The target is a type II toxin-antitoxin system RelE/ParE family toxin from Bacillota.

Target sequence: MKSKSSKDARIQYNQILFYIDLLAKNGTNLPVNITKHLEEDIWELRPGNNRVFYFYYDESQYVLLHHFRKKSQKTPNREIARAKAERDDYIRQKEAEQ

Starting nanobody, numbered sequentially along the chain: EVQLQASGGGLVQAGGSLRLSCAASGSISSRYIMAWYRQSPGKERELVAKSYGDITDYADSVKGRFTISNDAAKNTVDLQMNSLKPEDTAVYYCNALYIGPRLTVPPNGDVWGQGTQVTVSS

Predicted structure:
Amino acid sequence: MKSKSSKDARIQYNQILFYIDLLAKNGTNLPVNITKHLEEDIWELRPGNNRVFYFYYDESQYVLLHHFRKKSQKTPNREIARAKAERDDYIRQKEAEQ
Amino acid sequence: EVQLQASGGGLVQAGGSLRLSCAASGSISSRYIMAWYRQSPGKERELVAKSYGDITDYADSVKGRFTISNDAAKNTVDLQMNSLKPEDTAVYYCNALYIGPRLTVPPNGDVWGQGTQVTVSS
């Protein structure tokens, strides 16, 4: 399968940025087709065919973890496990910076 | 704690041009999504243009006529508006959203300037 063109990658990136902007302006009070809770404190943004994992840190900020392109209806457990590891790493780094 | 000051609005005839400028009190880096919004009387505020790094995006109604650009020397984000139409009449607002390392969105990362009026006469 060919790589996506630079125009398609730009469109996907703009969709992700648009949804990040919506999250920043509205918090998690958005329709489920925009954002959805998954497990623990892990959430996903749903820009088009992409999924962006995030969590709300220290009652103060949204931290985006990673994104992937959806290939099936269900979010793979591997991706959720990766997001949890990234959250834990973020928290560890913030505590060490104090 | 970036503060934004929008300027450059005014009255212009249809077909004319204006350049809006959004000055920031702190350094604007590639970590900011910079945007211009507008609000016409009786309508909701709508996105006009946004910029993140070297990526730009525009509302369909302004594509080909408006250009968003950063001026690092002046620490501004500008909106060049060409071929203006009466329907472009609105209050224009600049907005900055800070995206921190690892794509964090902190509190006070979403900042708005005061509006500047653009009026396009036919």

Nothing here was measured; every structure and outcome is a computed prediction.

## Trial 1: Y52W and D54G

Making Y52W and D54G together was likely a setback. In the binder's CDR2, Y52 had rested against target Y13 and L17, while D54 only grazed target R10. The variant could not be placed reliably on the target. Tryptophan may have been too bulky, or glycine may have loosened the loop. The starting design was kept.

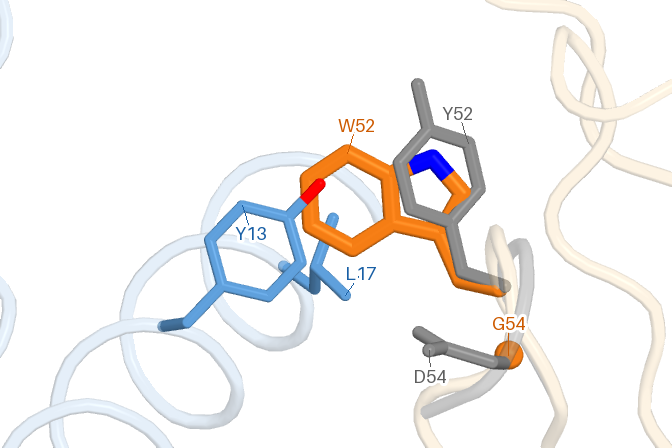
Y52W and D54G on the earlier pose near target Y13 and L17, with old side chains gray, new ones orange and target residues blue. Here and below, any dashes link polar atoms that lie close in one sampled model; the description keeps to bonds found in a majority of the models.

## Trial 2: I55W and N95D

The sequence containing I55W and N95D was predicted to bind more loosely and was dropped. Binder I55 in CDR2 had touched target R10 and N14, and N95 in CDR3 had hydrogen-bonded to target K25. Aspartate could in principle pair with that lysine, but no dependable pose emerged to show what either new residue did.

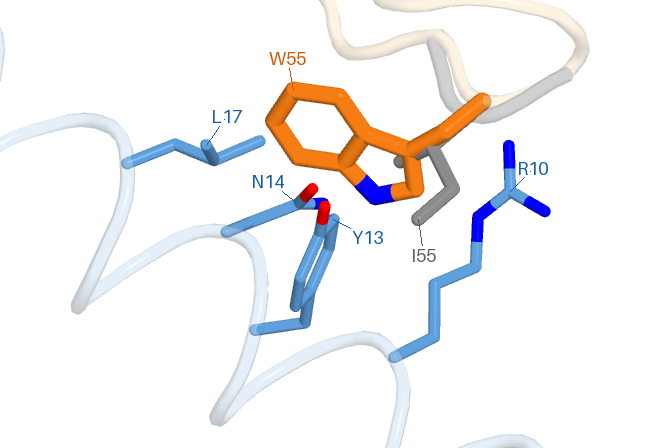
I55W on the earlier pose, beside target R10, Y13, N14 and L17.

## Trial 3: T56Y and L97I

When introduced into the binder, T56Y and L97I impaired predicted binding. T56 in CDR2 had made no lasting contact, whereas L97 in CDR3 lay against target D21 and A24. Isoleucine branches closer to the backbone and may have fitted less well, though the pose was too uncertain to clear the tyrosine of blame. Neither was kept.

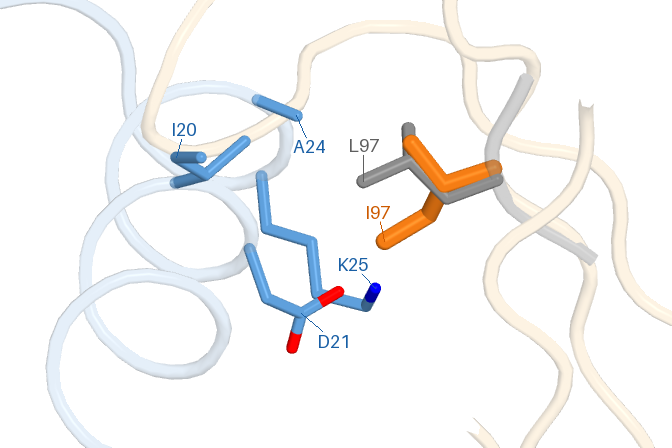
L97I on the earlier pose, with target I20, D21, A24 and K25.

## Trial 4: G100S and R102S

With G100S and R102S present, the binder's hold was expected to loosen. In CDR3, G100 had no stable partner and R102 only brushed target L64, Y90 and Q93. Such faint contacts did little to explain the result, and the variant's placement was unclear. The starting design remained the best design so far.

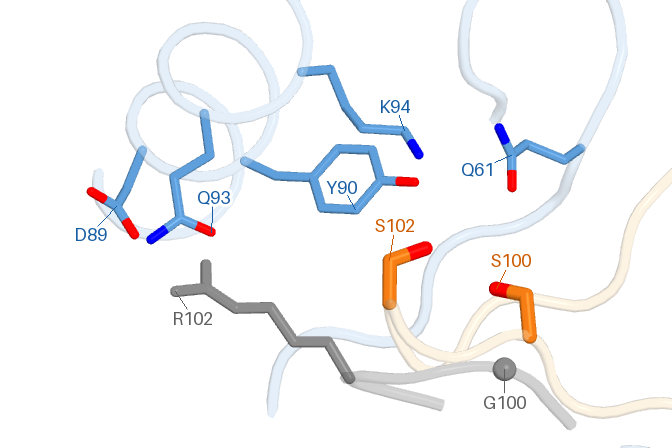
G100S and R102S on the earlier pose, near target Q61, Y90 and Q93.

## Trial 5: Y52D and D110Q

Combining Y52D and D110Q was likely a step backward, and both were discarded. The first replaced the binder's ring against target Y13 and L17 with a small charged group. The second removed the CDR3 charge that had formed a salt bridge with target K25. Either could explain why no convincing pose was found.

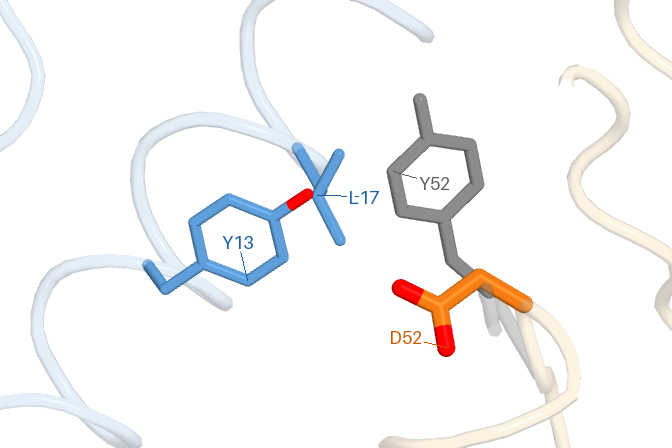
Y52D on the earlier pose, facing target Y13 and L17.

## Trial 6: I33L and K50H

The sequence containing I33L and K50H was predicted to bind far more tightly and became the best design so far. In CDR1, I33 had touched target L17, whereas L33 lay against target D21. In CDR2, K50 had only skimmed target F18 and D21, whereas H50 hydrogen-bonded to target N14.

Elsewhere, binder L47 met target F18, the backbone of binder T56 bonded to target N14, and binder T104 bonded to target Q61. Binder P107 left target S60 and Q61. The pair appeared to seat the binder better along the target helix, though their separate shares were unknown.

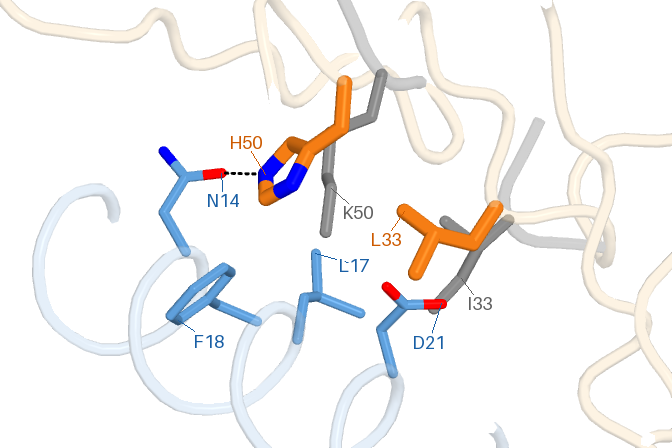
I33L and K50H, with target N14, L17, F18 and D21.

## Trial 7: I55M and P106Y

Once introduced, I55M and P106Y improved predicted binding, and both were carried forward. Binder I55 had by now been touching target R10 and Y13, and the longer, flexible methionine reached N14 as well. In CDR3, P106 had hardly met the target, while Y106 leaned on target Q61.

Binder V105 also gained target I20. The added packing apparently outweighed the loss of binder R102's contact with target Y90 and of hydrogen bonds from binder L103 to target L64 and binder T104 to target Q61.

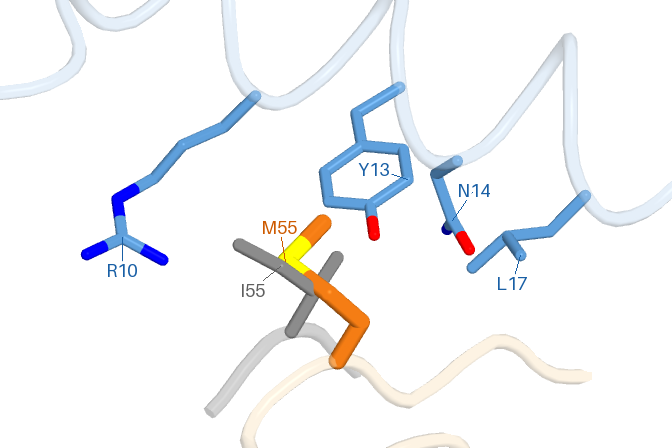
I55M, with target R10, Y13, N14 and L17.

## Trial 8: Y52V

With Y52V present, the binder's hold was expected to loosen sharply, so the tyrosine stayed. Valine still touched target L17 but no longer reached target Y13, and binder T56 and D57 both lost their contacts with target N14. This lone substitution suggested that the ring both spanned a hydrophobic patch and supported the neighboring stretch of CDR2.

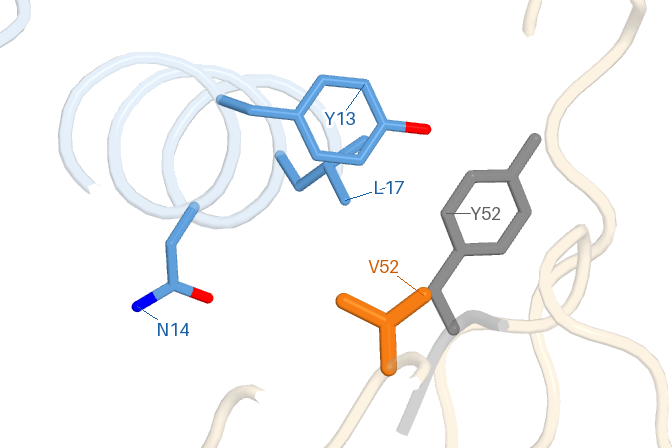
Y52V, with target Y13, N14 and L17.

## Trial 9: P107A

P107A was likely an improvement and joined the best design so far. Binder P107 had sat against target Y62, while A107 formed a backbone-to-backbone hydrogen bond with target S60. Unlike proline, alanine has an amide hydrogen and a freer backbone, which may have let CDR3 settle along the target strand.

Binder V105 gained target Y62, binder Y106 gained target S60, and binder N108 bonded backbone to backbone with target A24. An unfavorable approach between the negative charges of binder D110 and target D21 also disappeared.

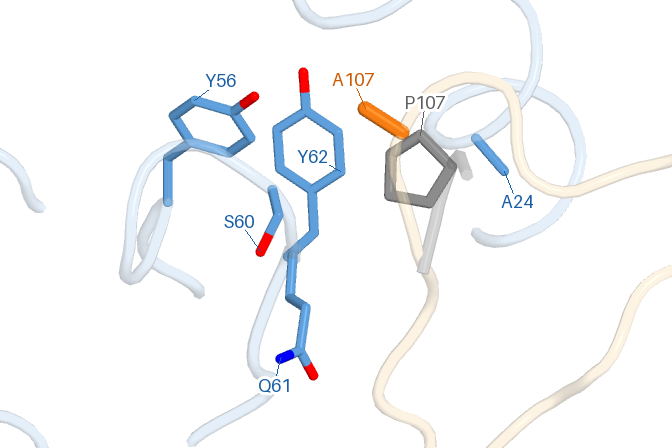
P107A, with target A24, S60, Q61 and Y62.

## Trial 10: D57G and D110R

The sequence containing D57G and D110R was predicted to bind far more loosely and was set aside. Glycine removed the CDR2 side chain that had touched target N14, and arginine put a positive charge where binder D110 had paired with target K25. Repulsion was a plausible cause, but the variant had no trustworthy pose and neither substitution was tried alone.

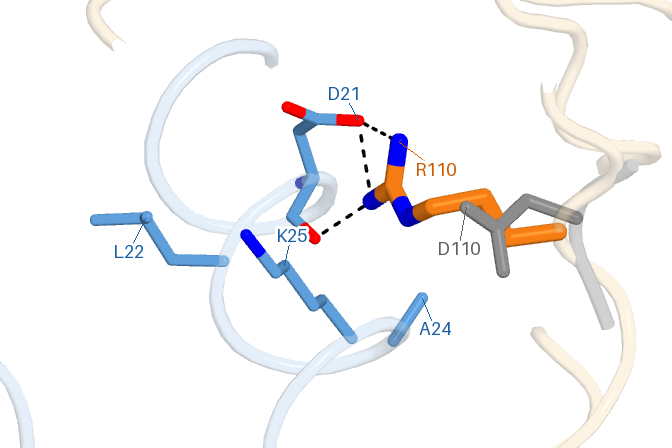
D110R on the earlier pose, near target D21, A24 and K25.

## Trial 11: Y52F and L103G

Introduced together, Y52F and L103G improved predicted binding, giving a new best design so far. Binder F52 kept the contacts with target Y13 and L17, suggesting that the tyrosine hydroxyl was dispensable. In CDR3, G103 gave up leucine's packing against target I20 and L64 but restored the backbone hydrogen bond to L64, perhaps by letting the chains draw closer.

Binder H50 added packing against target N14, and binder T104 traded target Q61 for Y90, while binder L97 lost target D21. The gain could not be assigned to either substitution alone.

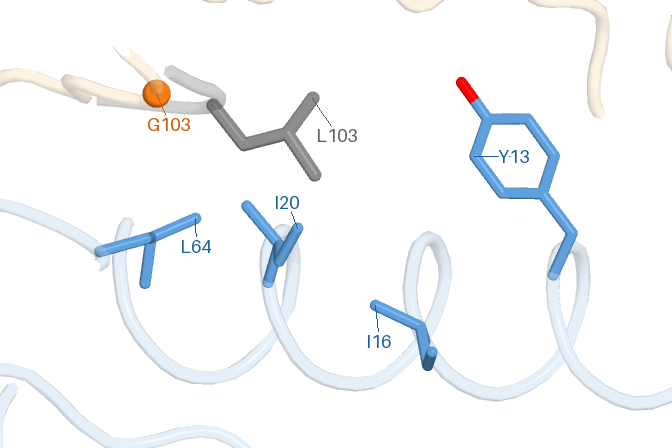
L103G, with target Y13, I16, I20 and L64.

## Trial 12: L33D

With L33D present, the binder's hold was expected to weaken greatly, and leucine was retained. L33 had lain against target D21, but aspartate found no lasting partner, probably because it brought a like charge toward that acid and removed nonpolar bulk. The damage spread: binder H50 lost target N14, and binder G103 lost its backbone bond to target L64.

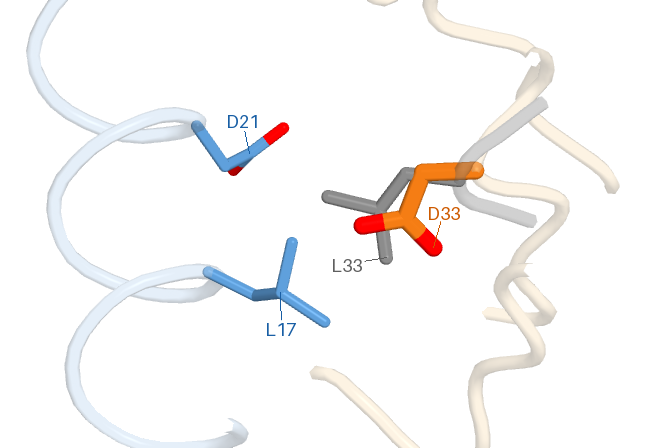
L33D, with target L17 and D21.

## Trial 13: R102S and D110Q

Pairing R102S with D110Q was likely a major setback, and neither was kept. By this stage, binder R102 lay against target Y90 and hydrogen-bonded to target Q93, a reach serine could hardly match. Glutamine removed the charge with which binder D110 paired with target K25. The variant could not be positioned with confidence, perhaps because two separate CDR3 anchors were weakened at once.

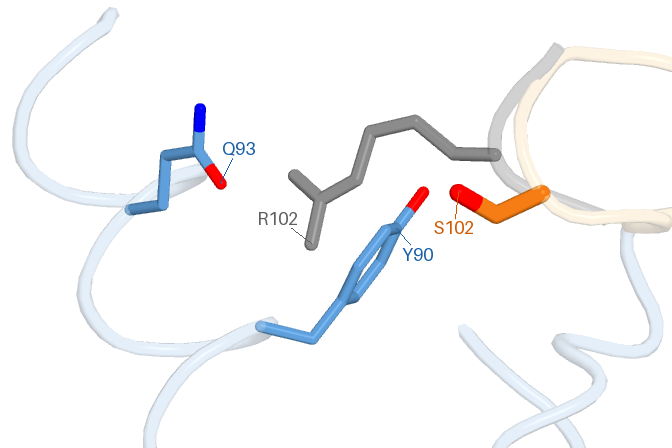
R102S on the earlier pose, with target Y90 and Q93.

## Trial 14: F52V and G103R

The sequence containing F52V and G103R was predicted to bind much more loosely and was dropped. Binder V52 again kept target L17 but lost Y13. Binder R103 preserved the backbone bond to target L64 and added packing there.

Binder H50 slipped from target N14 to F18, and binder L97 regained target D21. Since valine alone had been costly in trial 8, the missing ring was the likelier cause, leaving arginine's effect unresolved.

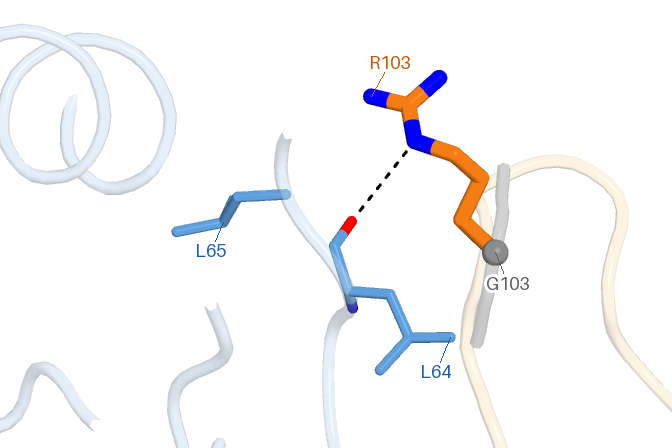
G103R, with target L64 and L65.

## Trial 15: L97Q and V105S

When introduced, L97Q and V105S severely impaired predicted binding and were not retained. Binder L97 had covered target A24, and binder V105 had nestled among target I20, A24 and Y62 while bonding to the Y62 backbone. No reliable pose remained. Two polar side chains probably suited this largely nonpolar patch poorly.

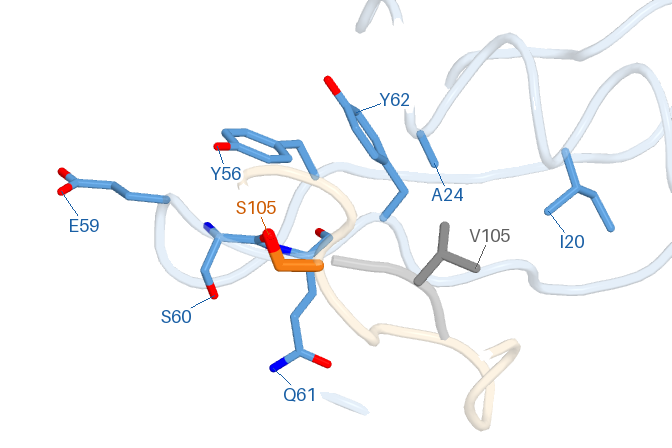
V105S on the earlier pose, near target I20, A24 and Y62.

## Trial 16: L33P and T56K

With L33P and T56K present, the binder's hold was expected to loosen markedly, so both were discarded. The binder adopted a different pose, with P33 against target L17 and I20 instead of D21. Binder K56 made no stable contact, whereas the T56 backbone had bonded to target N14. Proline's rigid backbone or lysine's length and charge may have disturbed the original seating.

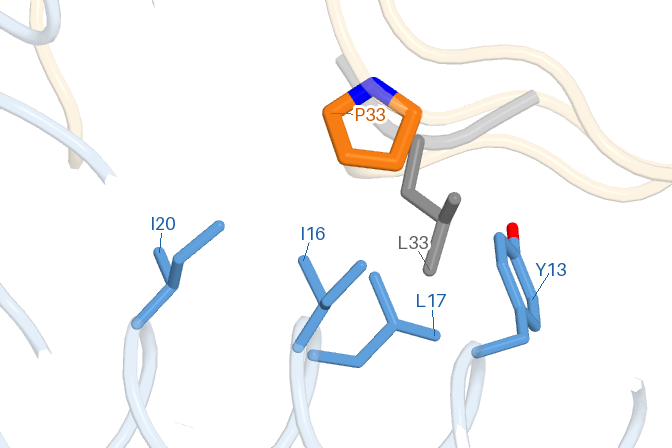
L33P, with the old binder laid onto the new pose, near target Y13, I16, L17 and I20.

## Trial 17: H50K and Y106P

Restoring two starting residues through H50K and Y106P was likely a large setback and was not carried forward. Binder K50 bonded to the backbone of target N14 but lacked histidine's packing against that residue. Binder P106 only grazed target S60 and Q61, where tyrosine had rested.

Binder L47 lost target F18, binder T56 lost target N14, and binder V105 lost target Y62. New contacts from binder T104 to target Q61 and from V105 to target L64 apparently did not compensate.

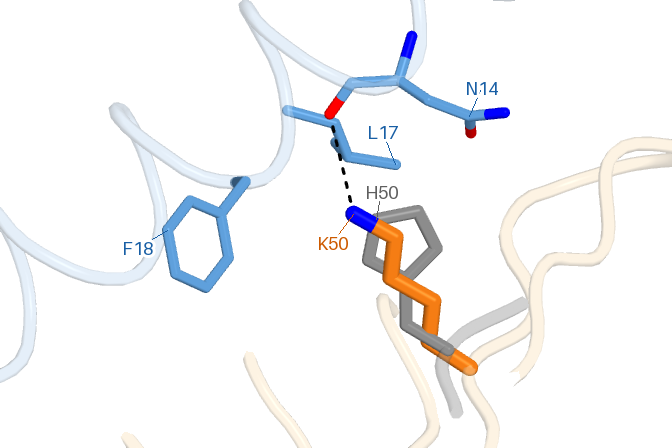
H50K, with target N14, L17 and F18.

## Trial 18: L33A and D54Q

The sequence containing L33A and D54Q was predicted to bind far more loosely and was dropped. Binder A33 lost target D21 and only brushed L17, while binder Q54 lost the backbone hydrogen bond that D54 had made to target R10. Binder T104 traded target V63 for Q61.

As with L33D, binder H50 let go of target N14. This hinted that leucine helped hold the histidine in place, although D54Q may have contributed.

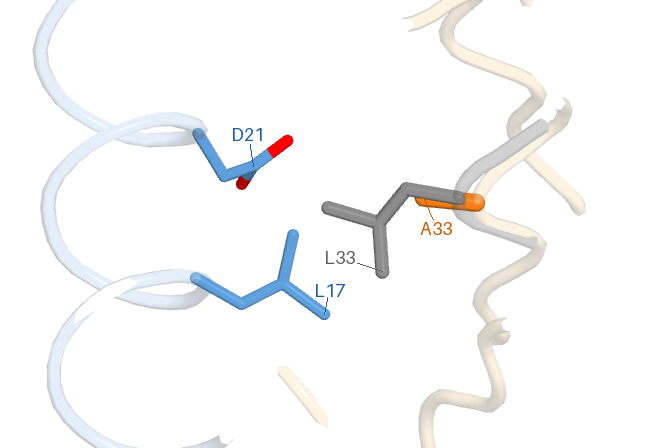
L33A, with target L17 and D21.

## The final design

The best design overall came from trial 11 and carried I33L, K50H, Y52F, I55M, L103G, P106Y and P107A. It was predicted to bind far better than the starting nanobody, with a confidently modelled interface.

Final sequence: EVQLQASGGGLVQAGGSLRLSCAASGSISSRYLMAWYRQSPGKERELVAHSFGDMTDYADSVKGRFTISNDAAKNTVDLQMNSLKPEDTAVYYCNALYIGPRGTVYANGDVWGQGTQVTVSS

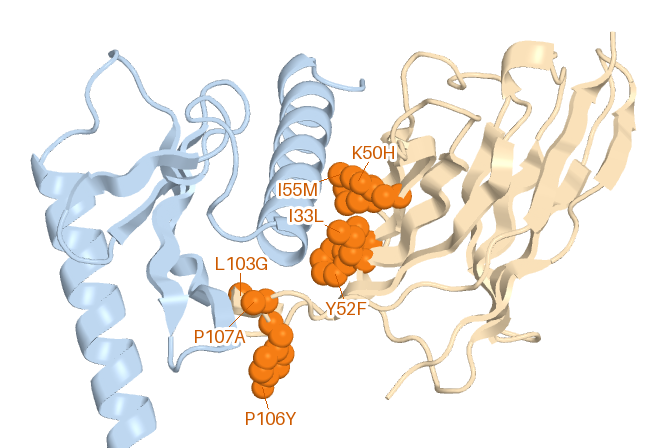
The final complex, with the target pale blue, the binder pale orange and side chains that differ from the start as orange spheres.

Along the target helix from R10 to K25, the predictions favored a six-membered aromatic ring at binder position 52 over target Y13 and L17, and leucine at 33 against target D21. The favored designs also had histidine at 50 bonding to target N14 and methionine at 55 beside target R10 and Y13. Binder Y37 bonded to target D21 and, with N95, W112 and the acidic D110, surrounded target K25.

Along the target strand from S60 to L64, the predictions favored backbone hydrogen bonds from binder positions 103, 105 and 107, with glycine at 103 and alanine in place of proline at 107. Nonpolar binder L97 and V105 covered the patch around target A24, binder Y106 lay against target S60 and Q61, and binder R102 reached target Y90 and Q93.

The clearest things to avoid were valine at binder position 52 and aspartate at 33, each predicted to be very costly alone. Paired substitutions also argued, less decisively, against removing the negative charge at 110, shortening R102, making 97 and 105 polar, or placing tryptophan at 52 or 55.